# Edits to a minibinder against a DUF2249 domain-containing protein

The target is a DUF2249 domain-containing protein.

Target sequence: MTDIAETRPHIDVRLIPPPERHPRIFGMLHALPPGAAMLITSDHDPRPLQYHLQSNFSGLFGWEYLEQGPEVWRVAIERLNAAAAVGADTGSNCGCGCGGAH

Starting binder sequence: SNEDDEEVERLIREYERIRRAVNERKKRDPNSPEFKKFLRKALDSLEEIMEKLTRIIRRSKSEKAKELLDLAEFLYYFARQLLKQ

Predicted complex (target, then binder):
């Protein structure tokens, strides 16, 4: 944690048009080196993304809440020692957004 | 406002209809031209839902609308990925 303040990529989804949010998030996840993390800031708990990562990439990404609302939610997503993020998030049986959150 | 709350509830029902149909049809025939046509229509509907929710959030900061917007954004992304298959 202490060595990442200058180099952690950050997406504040509140500043991004809705259809562009997830393409940007996954683009950045693809670019993370092993052991590196990215930050997401949102006005809401990003549960659909969390479920997607846990369901389709079990053990490949760490998820840590840094701020838990009610107005601002902040999450760190760490790429663990795996490269599967590129292949698995391209449309497999991700029930996350469409089914898992509801 | 009461009108915004009623609109969010209507949008929730519309979202749920789309979500269920995407999941059900994906199980039956995920690569058919008919499913791809359905997905293109679903994307159009989700774009409308996201636009309406964005306006509601600007007016009222509805927590339900924020949650539904996140869900719709993810379903939109998911449907786009299914079209690429």
């Amino acid at each position: 944690m202490t060595d990442i303040a200058e180099t952690r990529p950050h997406i504040d989804v509140r500043l991004i048009p809705p259809p562009e949010r997830h393409p940007r998030i996954f683009g950045m996840l693809h670019a993370l080196p092993p052991g590196a993390a990215m930050l997401i800031t949102s006005d809401h708990d990003p549960r659909p993304l969390q479920y997607h990562l846990q369901s389709n990439f079990s053990g490949l990404f760490g998820w840590e809440y840094l701020e838990q609302g009610p107005e601002v939610w902040r999450v760190a997503i760490e790429r663990l020692n795996a490269a599967a993020a590129v292949g698995a998030d391209t449309g497999s049986n991700c029930g996350c957004g469409c089914g898992g959150a509801h | 406002s009461n009108e915004d709350d009623e609109e969010v509830e209507r949008l929730i029902r519309e979202y749920e209809r789309i979500r269920r149909a995407v999941n059900e049809r994906k199980k039956r025939d995920p690569n058919s031209p008919e499913f791809k046509k359905f997905l293109r229509k679903a994307l159009d509907s989700l774009e409308e839902i996201m636009e309406k929710l964005t306006r509601i959030i600007r007016r009222s900061k509805s927590e339900k609308a924020k949650e539904l917007l996140d869900l719709a954004e993810f379903l939109y992304y998911f449907a786009r990925q299914l079209l690429k298959q």

All structures and binding outcomes here are computed predictions, and none has been measured.

## 1. Candidate F78M

F78M is predicted to bind better than the starting design. Phe78, in the binder's third helix, rests against Cys94 in the target's glycine-rich tail. Met78 has no lasting contact with the target, and the binder settles into a different position. The contacts do not explain the gain, although a flexible methionine may let the helix seat more comfortably than a rigid ring does. This candidate becomes the current lead.

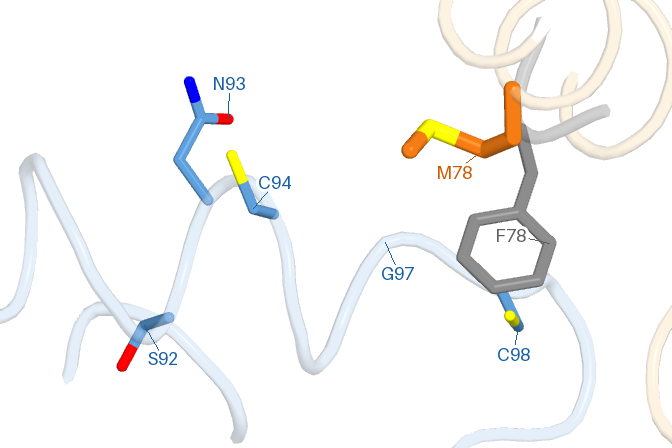
F78M near target Ser92, Asn93, Cys94, Gly97 and Cys98, with the old side chain in gray, the new one in orange and target residues in blue. The close-ups each come from a single predicted structure, whose polar contacts are dashed; the text goes by what most predictions agree on, which may be fewer bonds.

## 2. Candidate R19N, K26I, L69F

With R19N, K26I and L69F together, the candidate scores far below the current lead. Binder Arg19 and Lys26, in the first helix, have no persistent target contacts, whereas Leu69 in the third helix lies against target Pro18. The model cannot place the edited binder reliably. A phenyl ring may be too bulky beside Pro18, but the three effects cannot be separated.

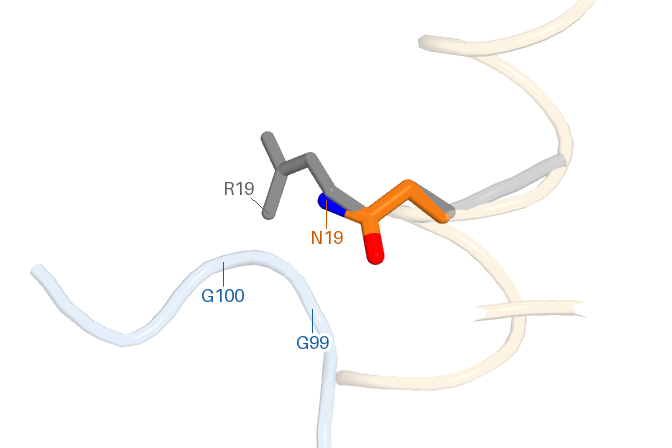
R19N, overlaid on the earlier design's pose, with target Gly99 and Gly100.

## 3. Candidate F74P

F74P makes binding much less likely, by the model. Phe74 sits in the third helix and fits against the rings of target His22, Phe26 and His52. With proline there, no dependable binding arrangement emerges. Proline removes most of this nonpolar surface and cannot donate a backbone hydrogen bond, so it probably also distorts the helix that carries most of the interface.

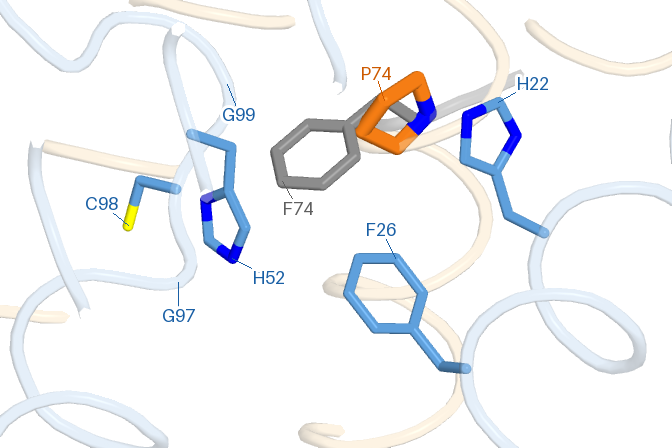
F74P, overlaid on the earlier design's pose, with target His22, Phe26, His52 and Gly97 to Gly99.

## 4. Candidate M50D, L71I, E73N

The combination of M50D, L71I and E73N is predicted to bind far worse. In the current lead, Met50 in the second helix covers target Pro18 and Pro19, and Leu71 meets target Pro48. Glu73 touches Pro18 and forms a salt bridge with target Arg21. The candidate's placement is uncertain. Aspartate puts a charge against nonpolar rings, isoleucine changes the side chain's shape, and asparagine gives up the ion pair, so any of them could contribute.

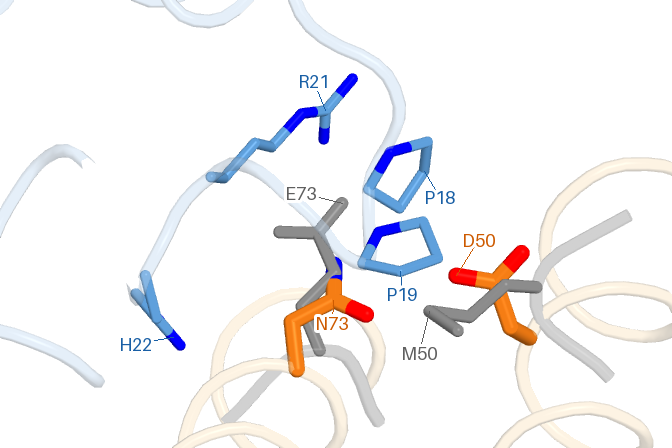
E73N and M50D with target Pro18, Pro19, Arg21 and His22.

## 5. Candidate L69V

L69V scores far below the current lead. The contact between Leu69 and target Pro18 gives way to a complex that the model cannot define with confidence. Valine is still hydrophobic, but it is shorter and branches next to the backbone, which suits a helix less well. The result suggests that this position needs a particular shape as well as nonpolar character.

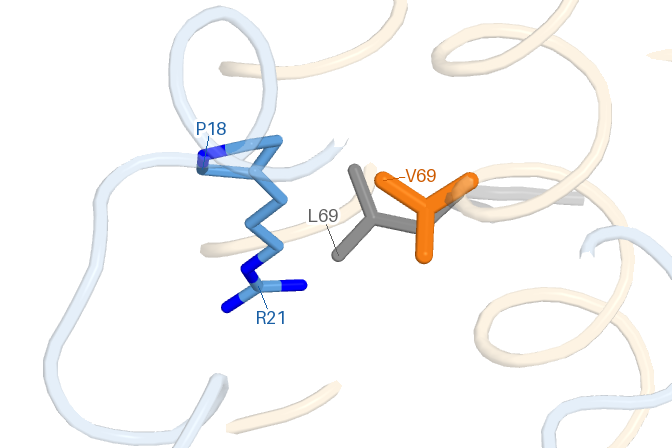
L69V with target Pro18 and Arg21.

## 6. Candidate E73M

Predicted binding is much worse with E73M. Glu73 both leans on target Pro18 and pairs with target Arg21, and the methionine variant finds no reliable position on the target. Methionine could in principle cover a proline ring, but it cannot balance arginine's positive charge. Loss of the salt bridge is a likely cause.

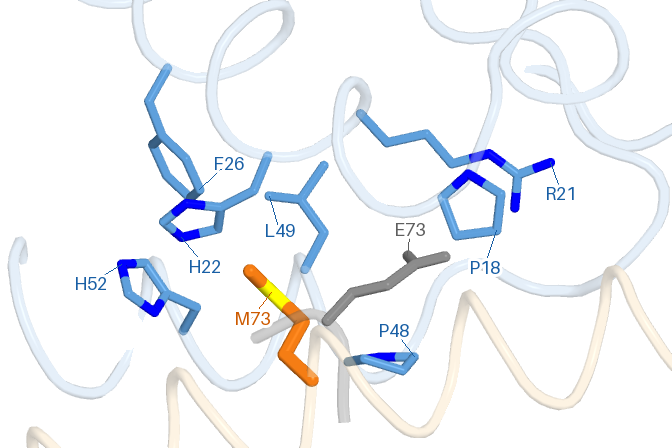
E73M with target Pro18, Arg21, His22, Phe26, Pro48, Leu49 and His52.

## 7. Candidate T54E

T54E scores about level with the current lead. Thr54, in the second helix, only grazes target Pro18, while the longer Glu54 makes fuller contact with it. That added contact brings no evident benefit, perhaps because binder Met50, Leu69 and Glu73 already surround the ring. The edit is not carried forward.

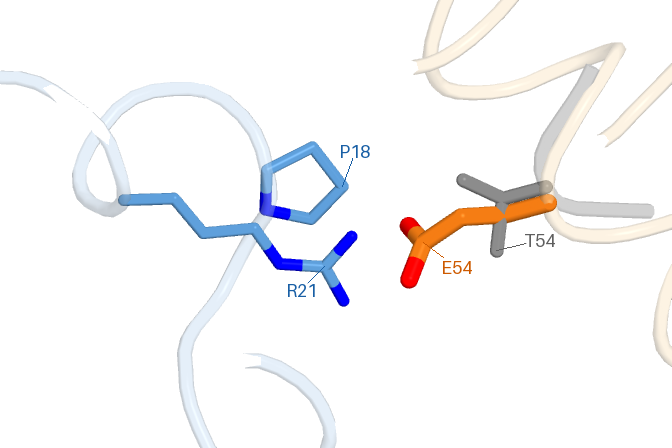
T54E with target Pro18 and Arg21.

## 8. Candidate L69I, L75I, Y76S

A candidate carrying L69I, L75I and Y76S is far less likely to bind, by the model. All three edits lie in the third helix, where Leu69 meets target Pro18, Tyr76 lies against target Pro19, and Leu75 has no regular target contact. The resulting complex is poorly defined. Serine removes an aromatic surface well suited to proline, and the isoleucines may alter helix packing, but no edit is isolated here.

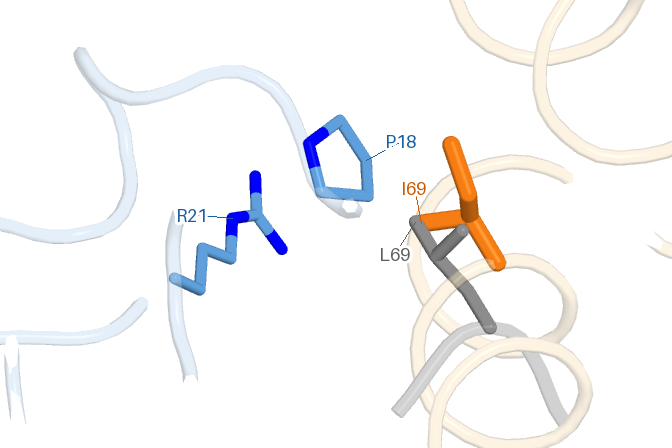
L69I with target Pro18 and Arg21.

## 9. Candidate K61Y, E73K, Y77F

Together, K61Y, E73K and Y77F score far below the current lead. Binder Lys61 is in a loop without sustained target contact, Glu73 pairs with target Arg21, and Tyr77 nestles against target His22, Pro23 and Phe26. The model gives no trustworthy placement for the variant. Lysine would set a positive charge beside Arg21, a plausible source of the loss. The cost of removing Tyr77's hydroxyl cannot be judged separately.

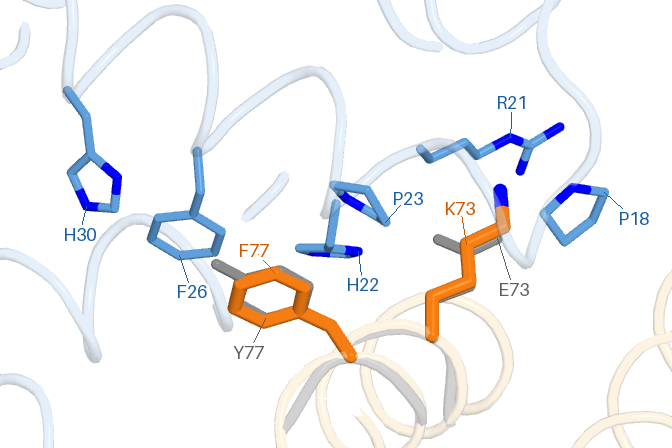
Y77F and E73K, overlaid on the earlier design's pose, with target Pro18, Arg21, His22, Pro23, Phe26 and His30.

## 10. Candidate Y77L

Y77L is predicted to bind far worse. Tyr77 presents a broad, flat face to His22, Pro23 and Phe26 on a target helix, and with leucine the binder's position becomes uncertain. Leucine is shorter and has neither the ring nor the hydroxyl. Hydrophobicity alone appears insufficient for this patch.

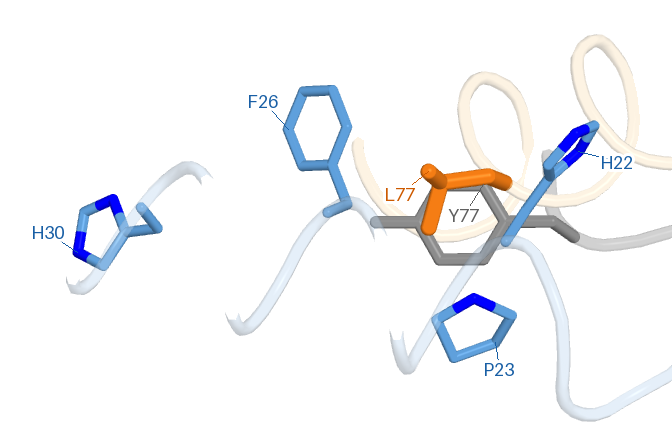
Y77L with target His22, Pro23, Phe26 and His30.

## 11. Candidate K66V

With K66V, the candidate scores well below the current lead, by a large margin. Lys66, early in the third helix, lies along Asp43 in a target loop. Val66 touches the neighbouring target His44 instead, and the binder moves. A long, positively charged side chain probably suits this acidic loop better than a short, nonpolar one.

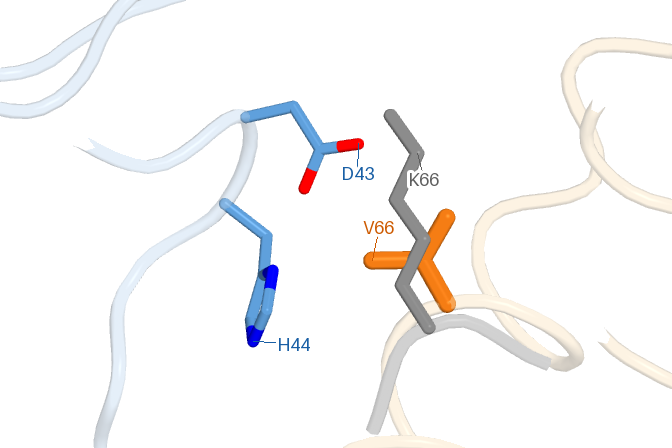
K66V with target Asp43 and His44.

## 12. Candidate E73Q

By the model, E73Q makes binding much less likely. Glutamine nearly matches glutamate in size and can still form hydrogen bonds, yet the arrangement around target Pro18 and Arg21 is no longer predicted reliably. This close comparison points to the negative charge as the key property of binder position 73. It agrees with the methionine, asparagine and lysine variants, all of which lack that charge.

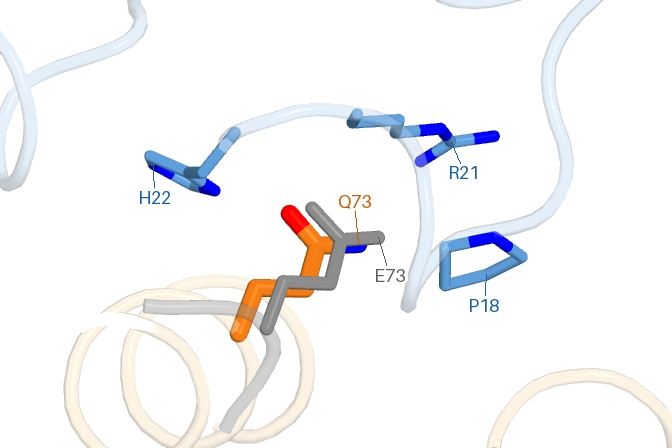
E73Q with target Pro18, Arg21 and His22.

## 13. Candidate L69M

L69M is predicted to bind worse than the current lead. Met69 keeps the contact with target Pro18, but binder Met50 loses its hold on Pro18 and Pro19. An edit can therefore preserve its own contact while costing a neighbour's. Since valine also fares poorly here, leucine's particular shape seems to let the second and third helices meet the prolines together.

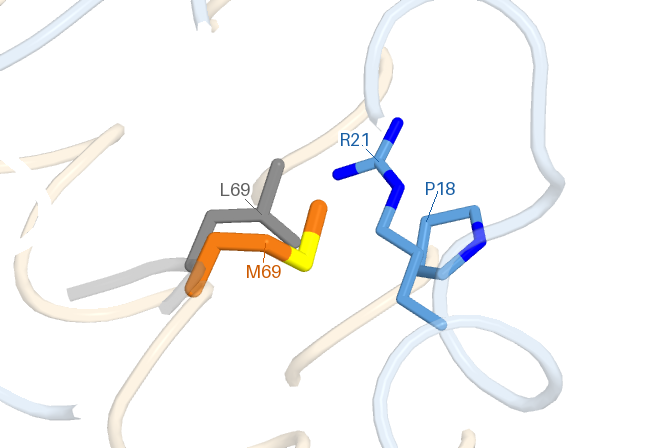
L69M with target Pro18 and Arg21.

## 14. Candidate F74I

F74I scores above the current lead. Ile74 keeps the contacts with target His22 and His52 and trades Phe26 for Pro48. Elsewhere, binder Glu67 now reaches Pro48, and Glu73 gains a hydrogen bond to His22. A more compact hydrophobic side chain may let the helix settle closer, and unlike proline it preserves backbone hydrogen bonding. This candidate, carrying F78M and F74I, becomes the current lead.

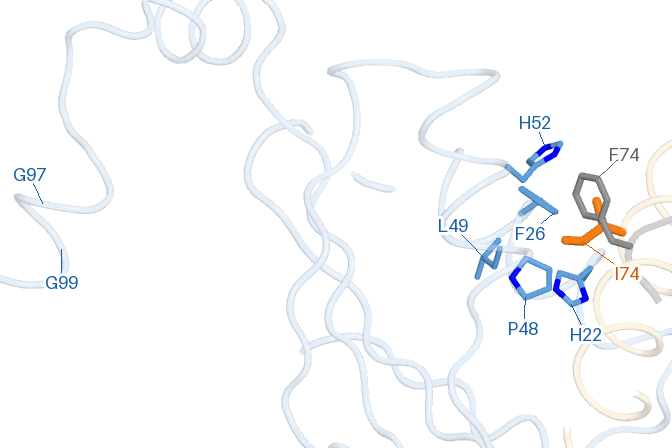
F74I with target His22, Phe26, Pro48, Leu49, His52, Gly97 and Gly99.

## 15. Candidate D70E

D70E is predicted to bind far worse. Asp70, in the third helix, hydrogen-bonds to target His44 and rests against His44 and Pro48. Glu70 retains only Pro48, and the binder is displaced. Binder Glu16 and Arg19 form new hydrogen bonds to target Tyr51 and the backbone of Ser55, respectively, but Met50 leaves Pro18 and Pro19, and Lys66 leaves His44. The new contacts apparently do not make up for those lost.

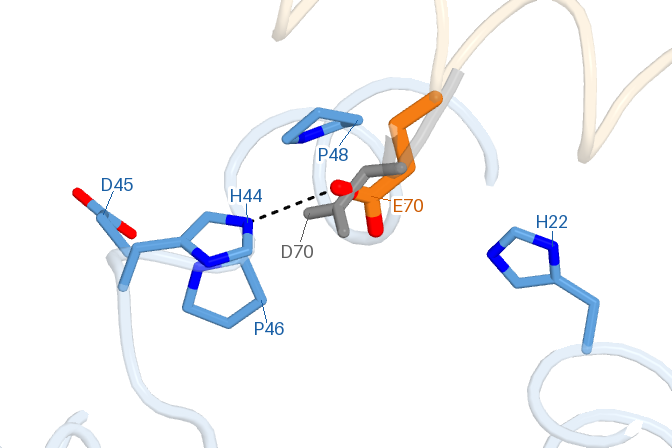
D70E with target His22, His44, Asp45, Pro46 and Pro48.

## 16. Candidate N23D, D70E, R80Q

The combination of N23D, D70E and R80Q is predicted to bind better than the current lead. Here Glu70 keeps Asp70's interactions with target His44 and Pro48, and adds contact with Pro46 and a hydrogen bond to the backbone of Leu49. Binder Lys66 gains contact with Asp43, and Leu69 with Pro18. Glu73 lies less closely against Arg21 but keeps the salt bridge.

Binder position 23, in the first helix, has no stable target contact before or after, and position 80, in the third, only brushes Pro19 and Pro23 in both forms. Because D70E alone scores far lower, one or both accompanying edits must change its effect, though their contacts do not show how. Both make the binder more negative, which could play a part. All three edits are kept.

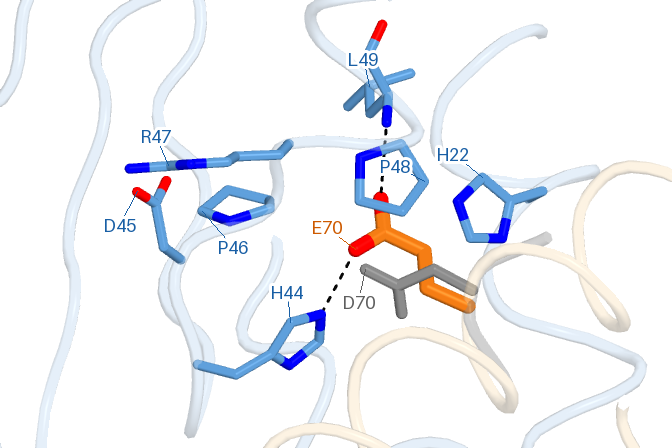
D70E with target His22 and His44, Asp45, Pro46, Arg47, Pro48 and Leu49.

## The best design and what the target favors

The best design is candidate 16, carrying N23D, D70E, F74I, F78M and R80Q. It is predicted to bind far better than the starting design, with a confidently modelled interface.

Final binder sequence: SNEDDEEVERLIREYERIRRAVDERKKRDPNSPEFKKFLRKALDSLEEIMEKLTRIIRRSKSEKAKELLELAEILYYMAQQLLKQ

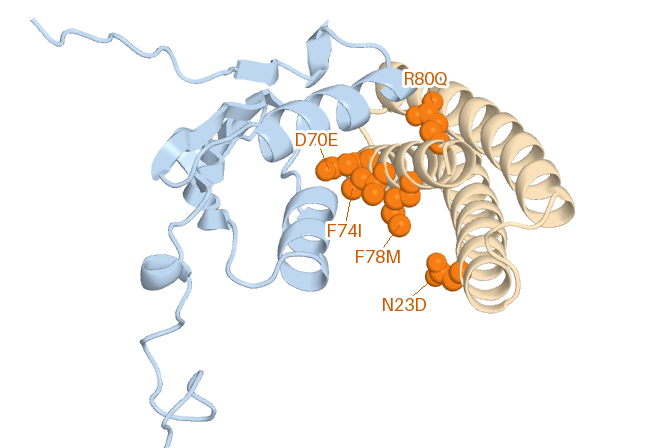
The final complex, with the target in pale blue, the binder in pale orange and side chains that differ from the start as orange spheres.

The predictions favor an interface carried by the binder's third helix, supported by Met50 from the second. Around target Pro18 and Pro19, they favor leucine at binder position 69, with Met50 and Tyr76 alongside, although those two were changed only in combinations. Position 73 calls for a negative charge opposite target Arg21. Position 77 is best left as tyrosine against His22, Pro23 and Phe26, while position 74 prefers compact, hydrophobic isoleucine among His22, Pro48 and His52. Methionine is favored over phenylalanine at 78 despite lacking a lasting contact.

At the target loop, the predictions favor lysine at 66 beside Asp43 and an acidic residue at 70 that hydrogen-bonds to His44, with binder Glu67 and Leu71 against Pro48. Glutamate at 70 is favored only in the company of N23D and R80Q. The changes to avoid are proline in the binding helix, loss of the charge at 73, valine at 66, leucine at 77, and even modest changes of shape at 69.